# Side-chain chemistry of a minibinder against a bacterial MoaD/ThiS family protein

The site on this bacterial MoaD/ThiS family protein mixes prolines, aromatic rings and aliphatic side chains with polar and charged groups. A binder must cover the nonpolar surface while compensating any polar group that it takes away from water. Every structure and binding effect described here is a computational prediction, not a measurement.

Target sequence: MSVSIHIPTALRPYADRQATVEAEGGDVAELLQHLVQSHPQLRPHLFTADGQLRSFVNVYVNDEDIRYTGSERTPVKPSDTLSIIPSIAGGCCAGRCCGSHRL

Starting binder, 84 residues: SMYAKRRAERLAYEIAENLRRGEFREALRNAEELLEILRRNSPAALSDLFLASFIEVVKDPSEDNIKWFLAFALGIIKEAFPNQ

The binder uses helices 3 and 4, with its W68 lying against target P8, A10, L11, F56, V57 and P86. Each variant is compared with its parent, the best design so far, and mutations are carried forward only where stated.

## E56M, K78E and E79L

Binder E56, in helix 3, rests on target P13. In helix 4, K78 grazes target S55, while E79 touches target T48 and forms a salt bridge with R54. With all three mutated, computed binding goes down sharply. No reliable complex emerges. Removing the salt bridge may contribute, but the mutations cannot be judged separately.

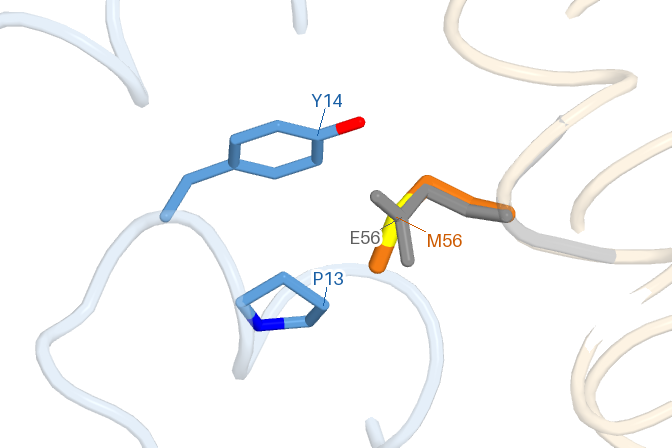
E56M overlaid on the parent's pose near target P13 and Y14, with the old side chain gray, the new one orange and target residues blue. In every panel, a dashed line is a polar contact in that particular model; the discussion ignores those that don't recur across predictions.

## E63N

Binder E63, in helix 4, has no persistent target contact. The asparagine variant is predicted to bind more weakly. N63 also lacks a steady partner, although binder W68 gains contact with target I85. These contacts do not explain the decline.

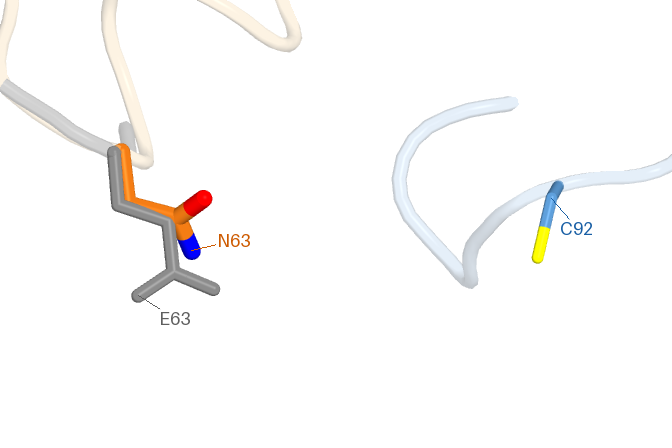
E63N with target C92.

## E63K

Lysine reverses the charge at the same peripheral position. The predicted effect is negative, and the binder's placement becomes uncertain. Since both replacements remove an acid, longer-range electrostatics may matter here.

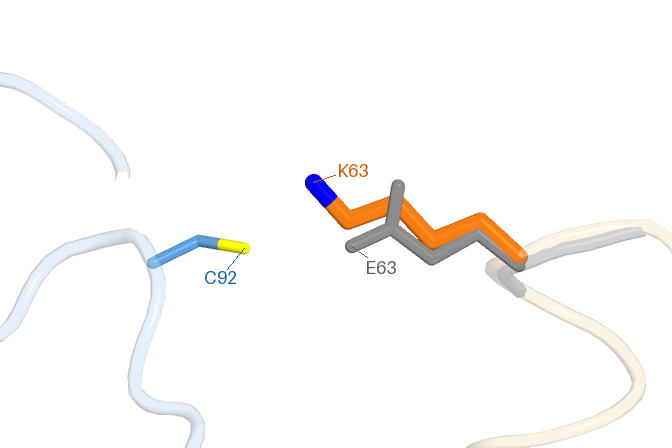
E63K overlaid on the parent's pose, with target C92.

## A52R

Binder A52, in helix 3, only brushes target Y14. With arginine, the modelled interaction gets much stronger, and this variant becomes the parent. R52 lies against target Y14 and hydrogen-bonds to Q41, probably benefiting from a long side chain with a polar tip. Elsewhere, binder F72 gains contact with target P44, and binder E79 leaves target T48.

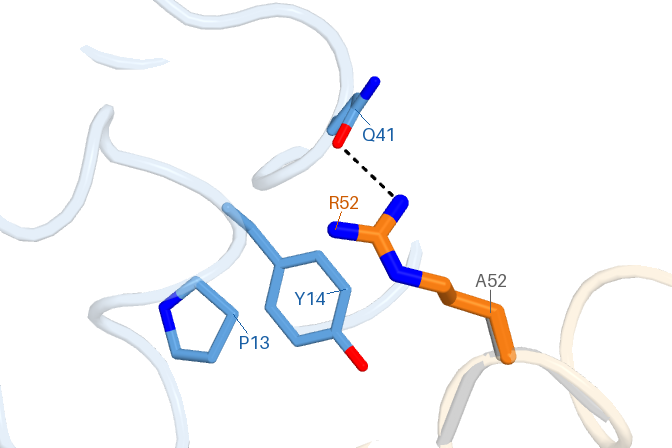
A52R with target P13, Y14 and Q41, the old binder overlaid on the new pose.

## E79K

Lysine replaces binder E79, the salt-bridge partner of target R54. Computed binding drops steeply. The model settles on no dependable arrangement, plausibly because attraction to the arginine has become repulsion.

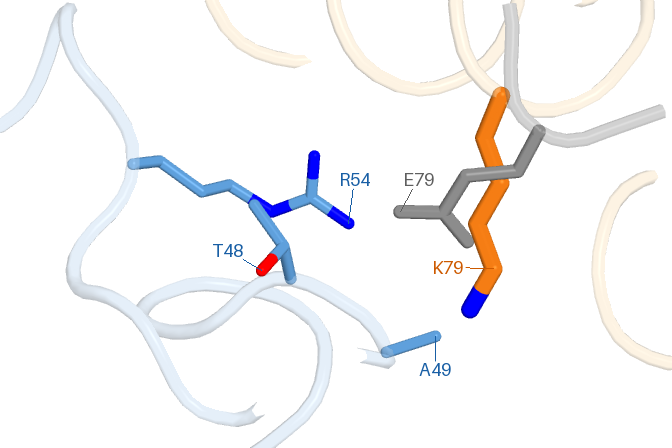
E79K with target T48, A49 and R54.

## F72E

Binder F72, in helix 4, covers target P44, H45, R54 and F56. Exchanging its ring for a carboxylate has a positive predicted effect, and the mutation is kept.

The binder shifts, and E72 hydrogen-bonds to target H45 while still touching F56. Binder L49 now reaches target H45, and binder R52 trades its earlier bond to target Q41 for bonds to that residue's backbone and to H45. Binder A71 loses target F56. The polar network around the histidine appears to outweigh the lost packing.

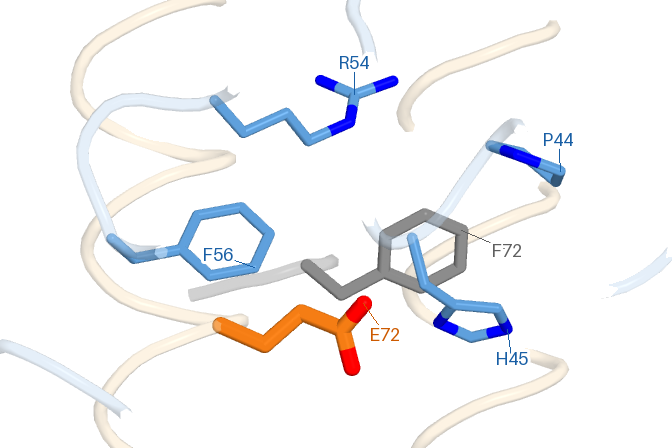
F72E with target P44, H45, R54 and F56.

## E79Q

Glutamine keeps the shape of binder E79 but removes the charge that pairs with target R54. The modelled interaction gets weaker. Q79 still hydrogen-bonds to that arginine, while binder A71 regains target F56 and binder W68 loses target V57. Together with E79K, this suggests that the negative charge itself matters.

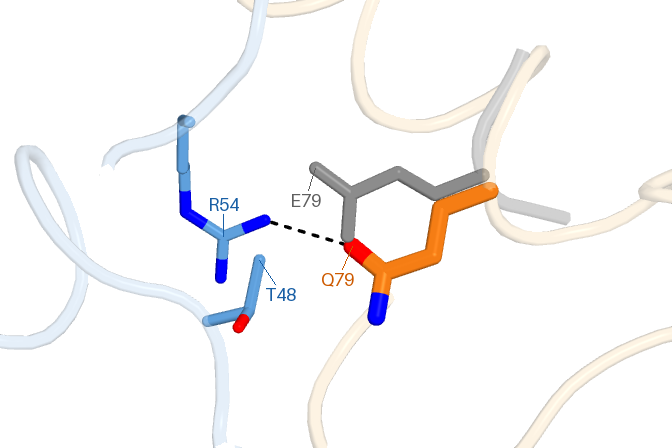
E79Q with target T48 and R54.

## L49F

Binder L49, in helix 3, sits against target P44 and H45. The phenylalanine variant is predicted to bind far more weakly. Its ring contacts target H45 and R54 but not P44, and binder R52 loses its hold on target H45 and the Q41 backbone. The larger side chain probably disturbs the neighbouring network.

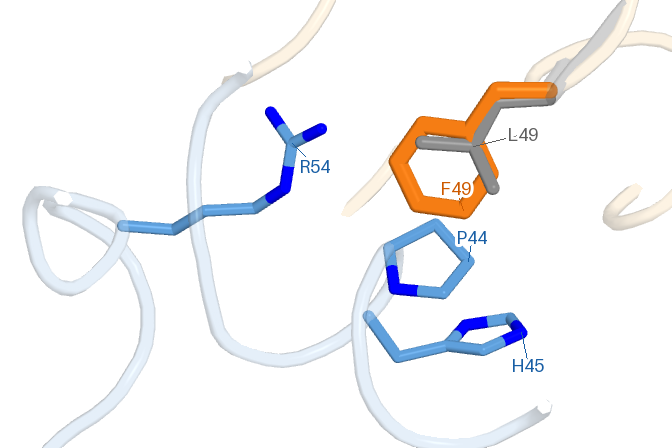
L49F with target P44, H45 and R54, the old binder overlaid on the new pose.

## L49R

Arginine takes the place of the leucine lying on target P44 and H45. The predicted effect is strongly negative. No well-defined complex results; a long cation may fit poorly on this patch, close to target R54.

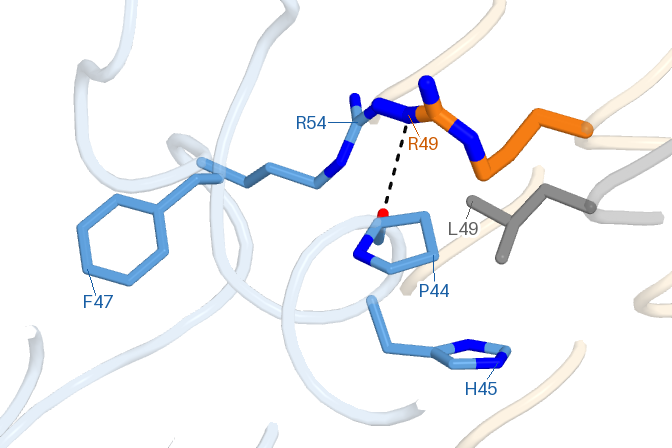
L49R with target P44, H45, F47 and R54.

## E72M

Binder E72 bonds to target H45 and touches F56. With nonpolar methionine in its place, computed binding falls a long way. The new contacts are uncertain, but losing the histidine's hydrogen-bond partner is a likely cause.

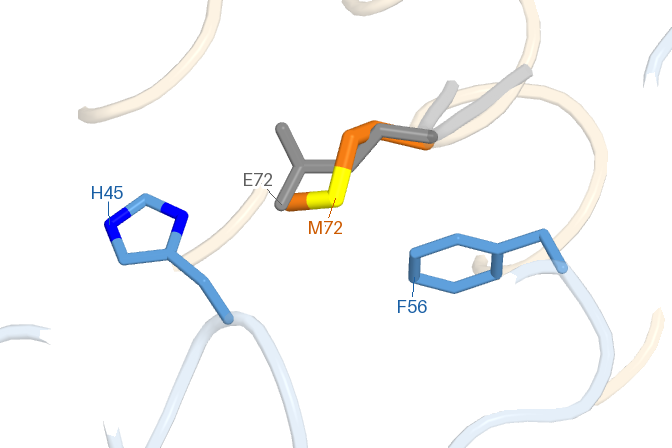
E72M with target H45 and F56.

## L49Q

Glutamine puts an amide where binder L49 meets target P44 and H45. The modelled interaction becomes much weaker. Q49 hydrogen-bonds to the backbone of target P44, but binder R52 loses its packing on target Y14 and its bonds to Q41 and H45. The new bond seems a poor substitute for leucine's nonpolar fit.

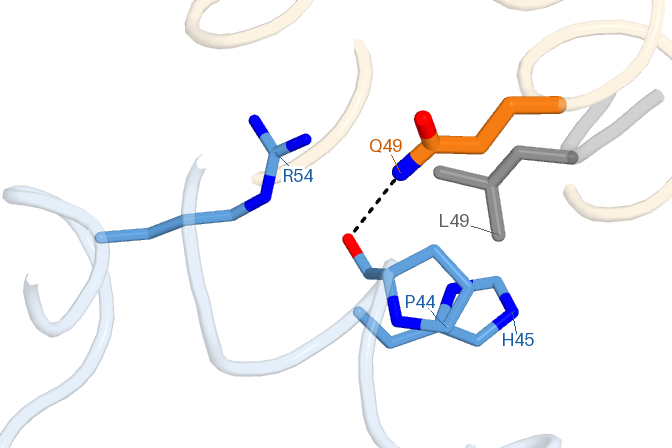
L49Q with target P44, H45 and R54.

## R52K

Binder R52 leans on target Y14 and H45 and hydrogen-bonds to H45 and the Q41 backbone. With lysine, the design is predicted to bind more weakly. K52 retains only the contact with target Y14, and binder E56 leaves target P13. Charge is conserved, so arginine's advantage probably lies in its branched hydrogen-bonding group.

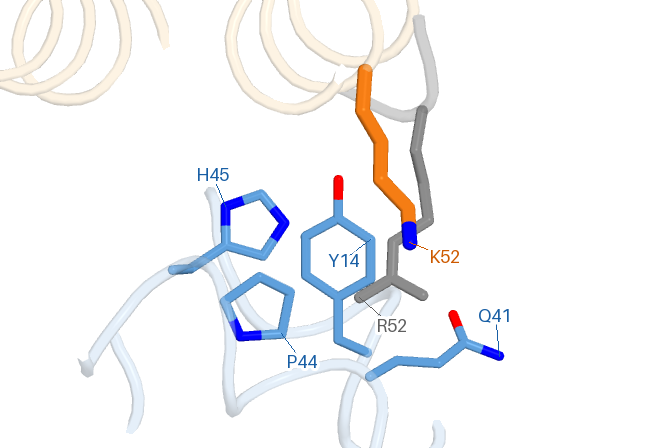
R52K with target Y14, Q41, P44 and H45.

## E72A

Alanine truncates the binder glutamate that contacts target H45 and F56. Computed binding goes down. A72 still touches target F56, and binder L74 gains packing on target I88, but the hydrogen bonds from binder positions 72 and 52 disappear. This suggests that the glutamate also helps position the arginine.

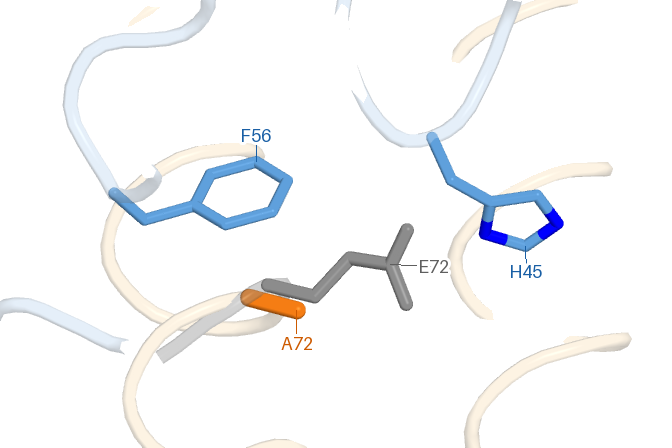
E72A with target H45 and F56.

## A45E, K67E and L74I

Binder A45, in helix 3, has no lasting target contact, while K67 and L74, in helix 4, skim target P86 and I88 respectively. The triple variant is predicted to bind more tightly and becomes the parent.

E45 forms a salt bridge with target R54, and E67 with target R96, while I74 remains in marginal contact with target I88. Charge complementarity is the likeliest explanation, although no mutation is tested alone.

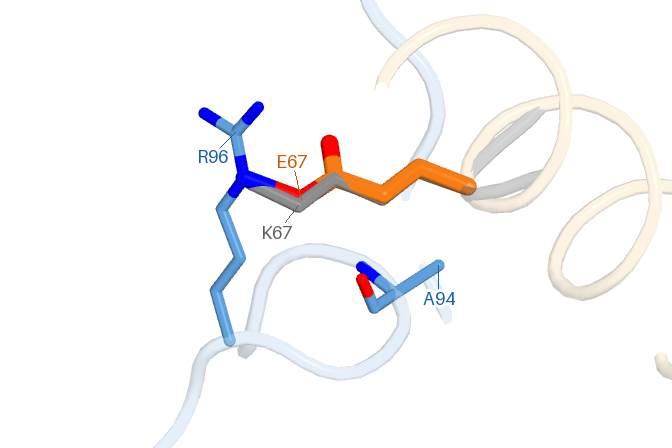
K67E with target A94 and R96, the old binder overlaid on the new pose.

## L49M, L70Y and A71M

Binder L49 contacts target P44 and H45; in helix 4, L70 rests on target I88 and A71 on target P86. Mutating them together has a large negative predicted effect. The binder cannot be placed reliably. Crowding along helix 4 or a poorer fit at binder position 49 could be responsible.

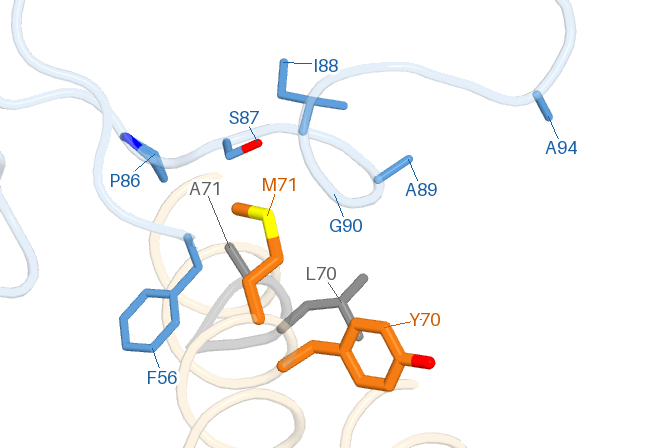
A71M and L70Y with target F56, P86, S87, I88, A89, G90 and A94.

## E45D, L70S and G75R

Binder E45 pairs with target R54, binder L70 covers target I88, and binder G75 lightly touches target S55 and F56. After these mutations, computed binding is far lower, with no trustworthy geometry. A shorter acid, lost nonpolar surface and bulk in place of glycine are all possible causes.

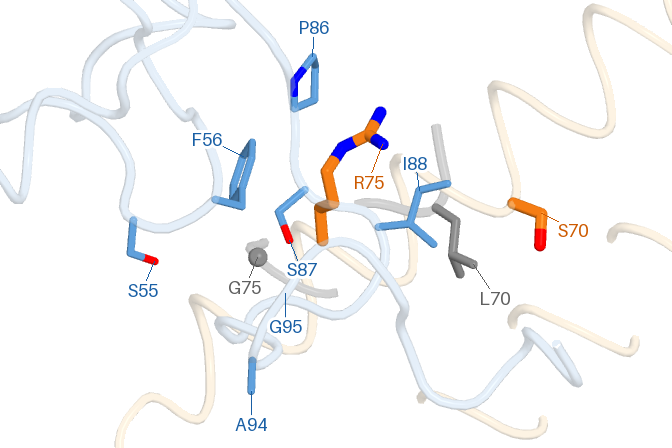
G75R and L70S with target S55, F56, P86, S87, I88, A94 and G95.

## E63D, A71I and E72R

In this parent, binder E63 just reaches target R96, binder A71 touches target P86, and binder E72 engages target H45 and F56. The combined mutations greatly weaken the modelled interaction.

The binder moves, leaving D63 without a steady partner. I71 contacts target F56, P86, S87, I88 and L103, and R72 hydrogen-bonds to target Y14 and H45. However, binder L49 loses target P44 and H45, and binder R52 loses target Y14. The new contacts apparently cannot repay those losses on helix 3.

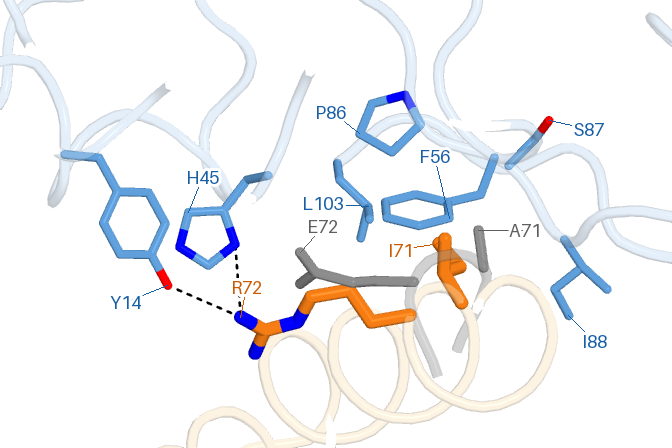
A71I and E72R with target Y14, H45, F56, P86, S87, I88 and L103.

## E72F

The original phenylalanine replaces the binder glutamate beside target H45 and F56. This variant is predicted to bind much more weakly. In a shifted pose, F72 meets target F56 and P86, binder R52 loses its hydrogen bonds, and binder N65 loses its bond to the target A10 backbone. Aromatic packing again seems less useful here than the glutamate's network.

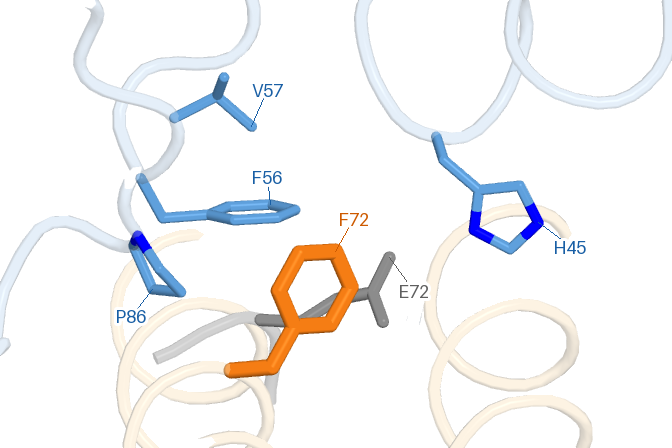
E72F with target H45, F56, V57 and P86.

## The resulting design

The best design carries A45E, A52R, K67E, F72E and L74I. It is predicted to bind far more tightly than the start, with a confidently modelled interface.

Final sequence: SMYAKRRAERLAYEIAENLRRGEFREALRNAEELLEILRRNSPAELSDLFLRSFIEVVKDPSEDNIEWFLAEAIGIIKEAFPNQ

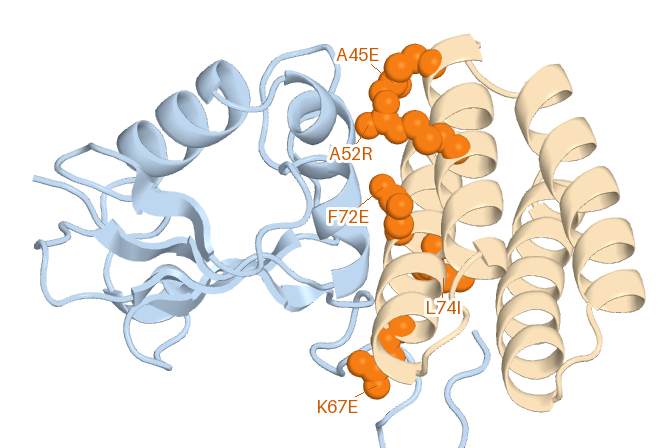
The final complex, with the target pale blue, the binder pale orange and side chains that differ from the start as orange spheres.

The predictions favor a nonpolar core with well-matched polar partners around it. Binder W68 spans the target patch around P8, L11, F56 and P86, and binder N65 hydrogen-bonds to target T9 and A10, although neither position is varied. Around target H45, the preferred binder residues are leucine at 49 for packing, arginine at 52 for reach and hydrogen bonds, and glutamate at 72.

The models also favor glutamate at binder position 79, opposite target R54, and at 63 for less evident reasons. Glutamates at binder positions 45 and 67, facing target R54 and R96, have support only as part of a combination. The changes to avoid are neutralizing or reversing binder E63, E72 or E79, putting aromatic or polar side chains at 49, and adding contacts at the expense of the network around target H45.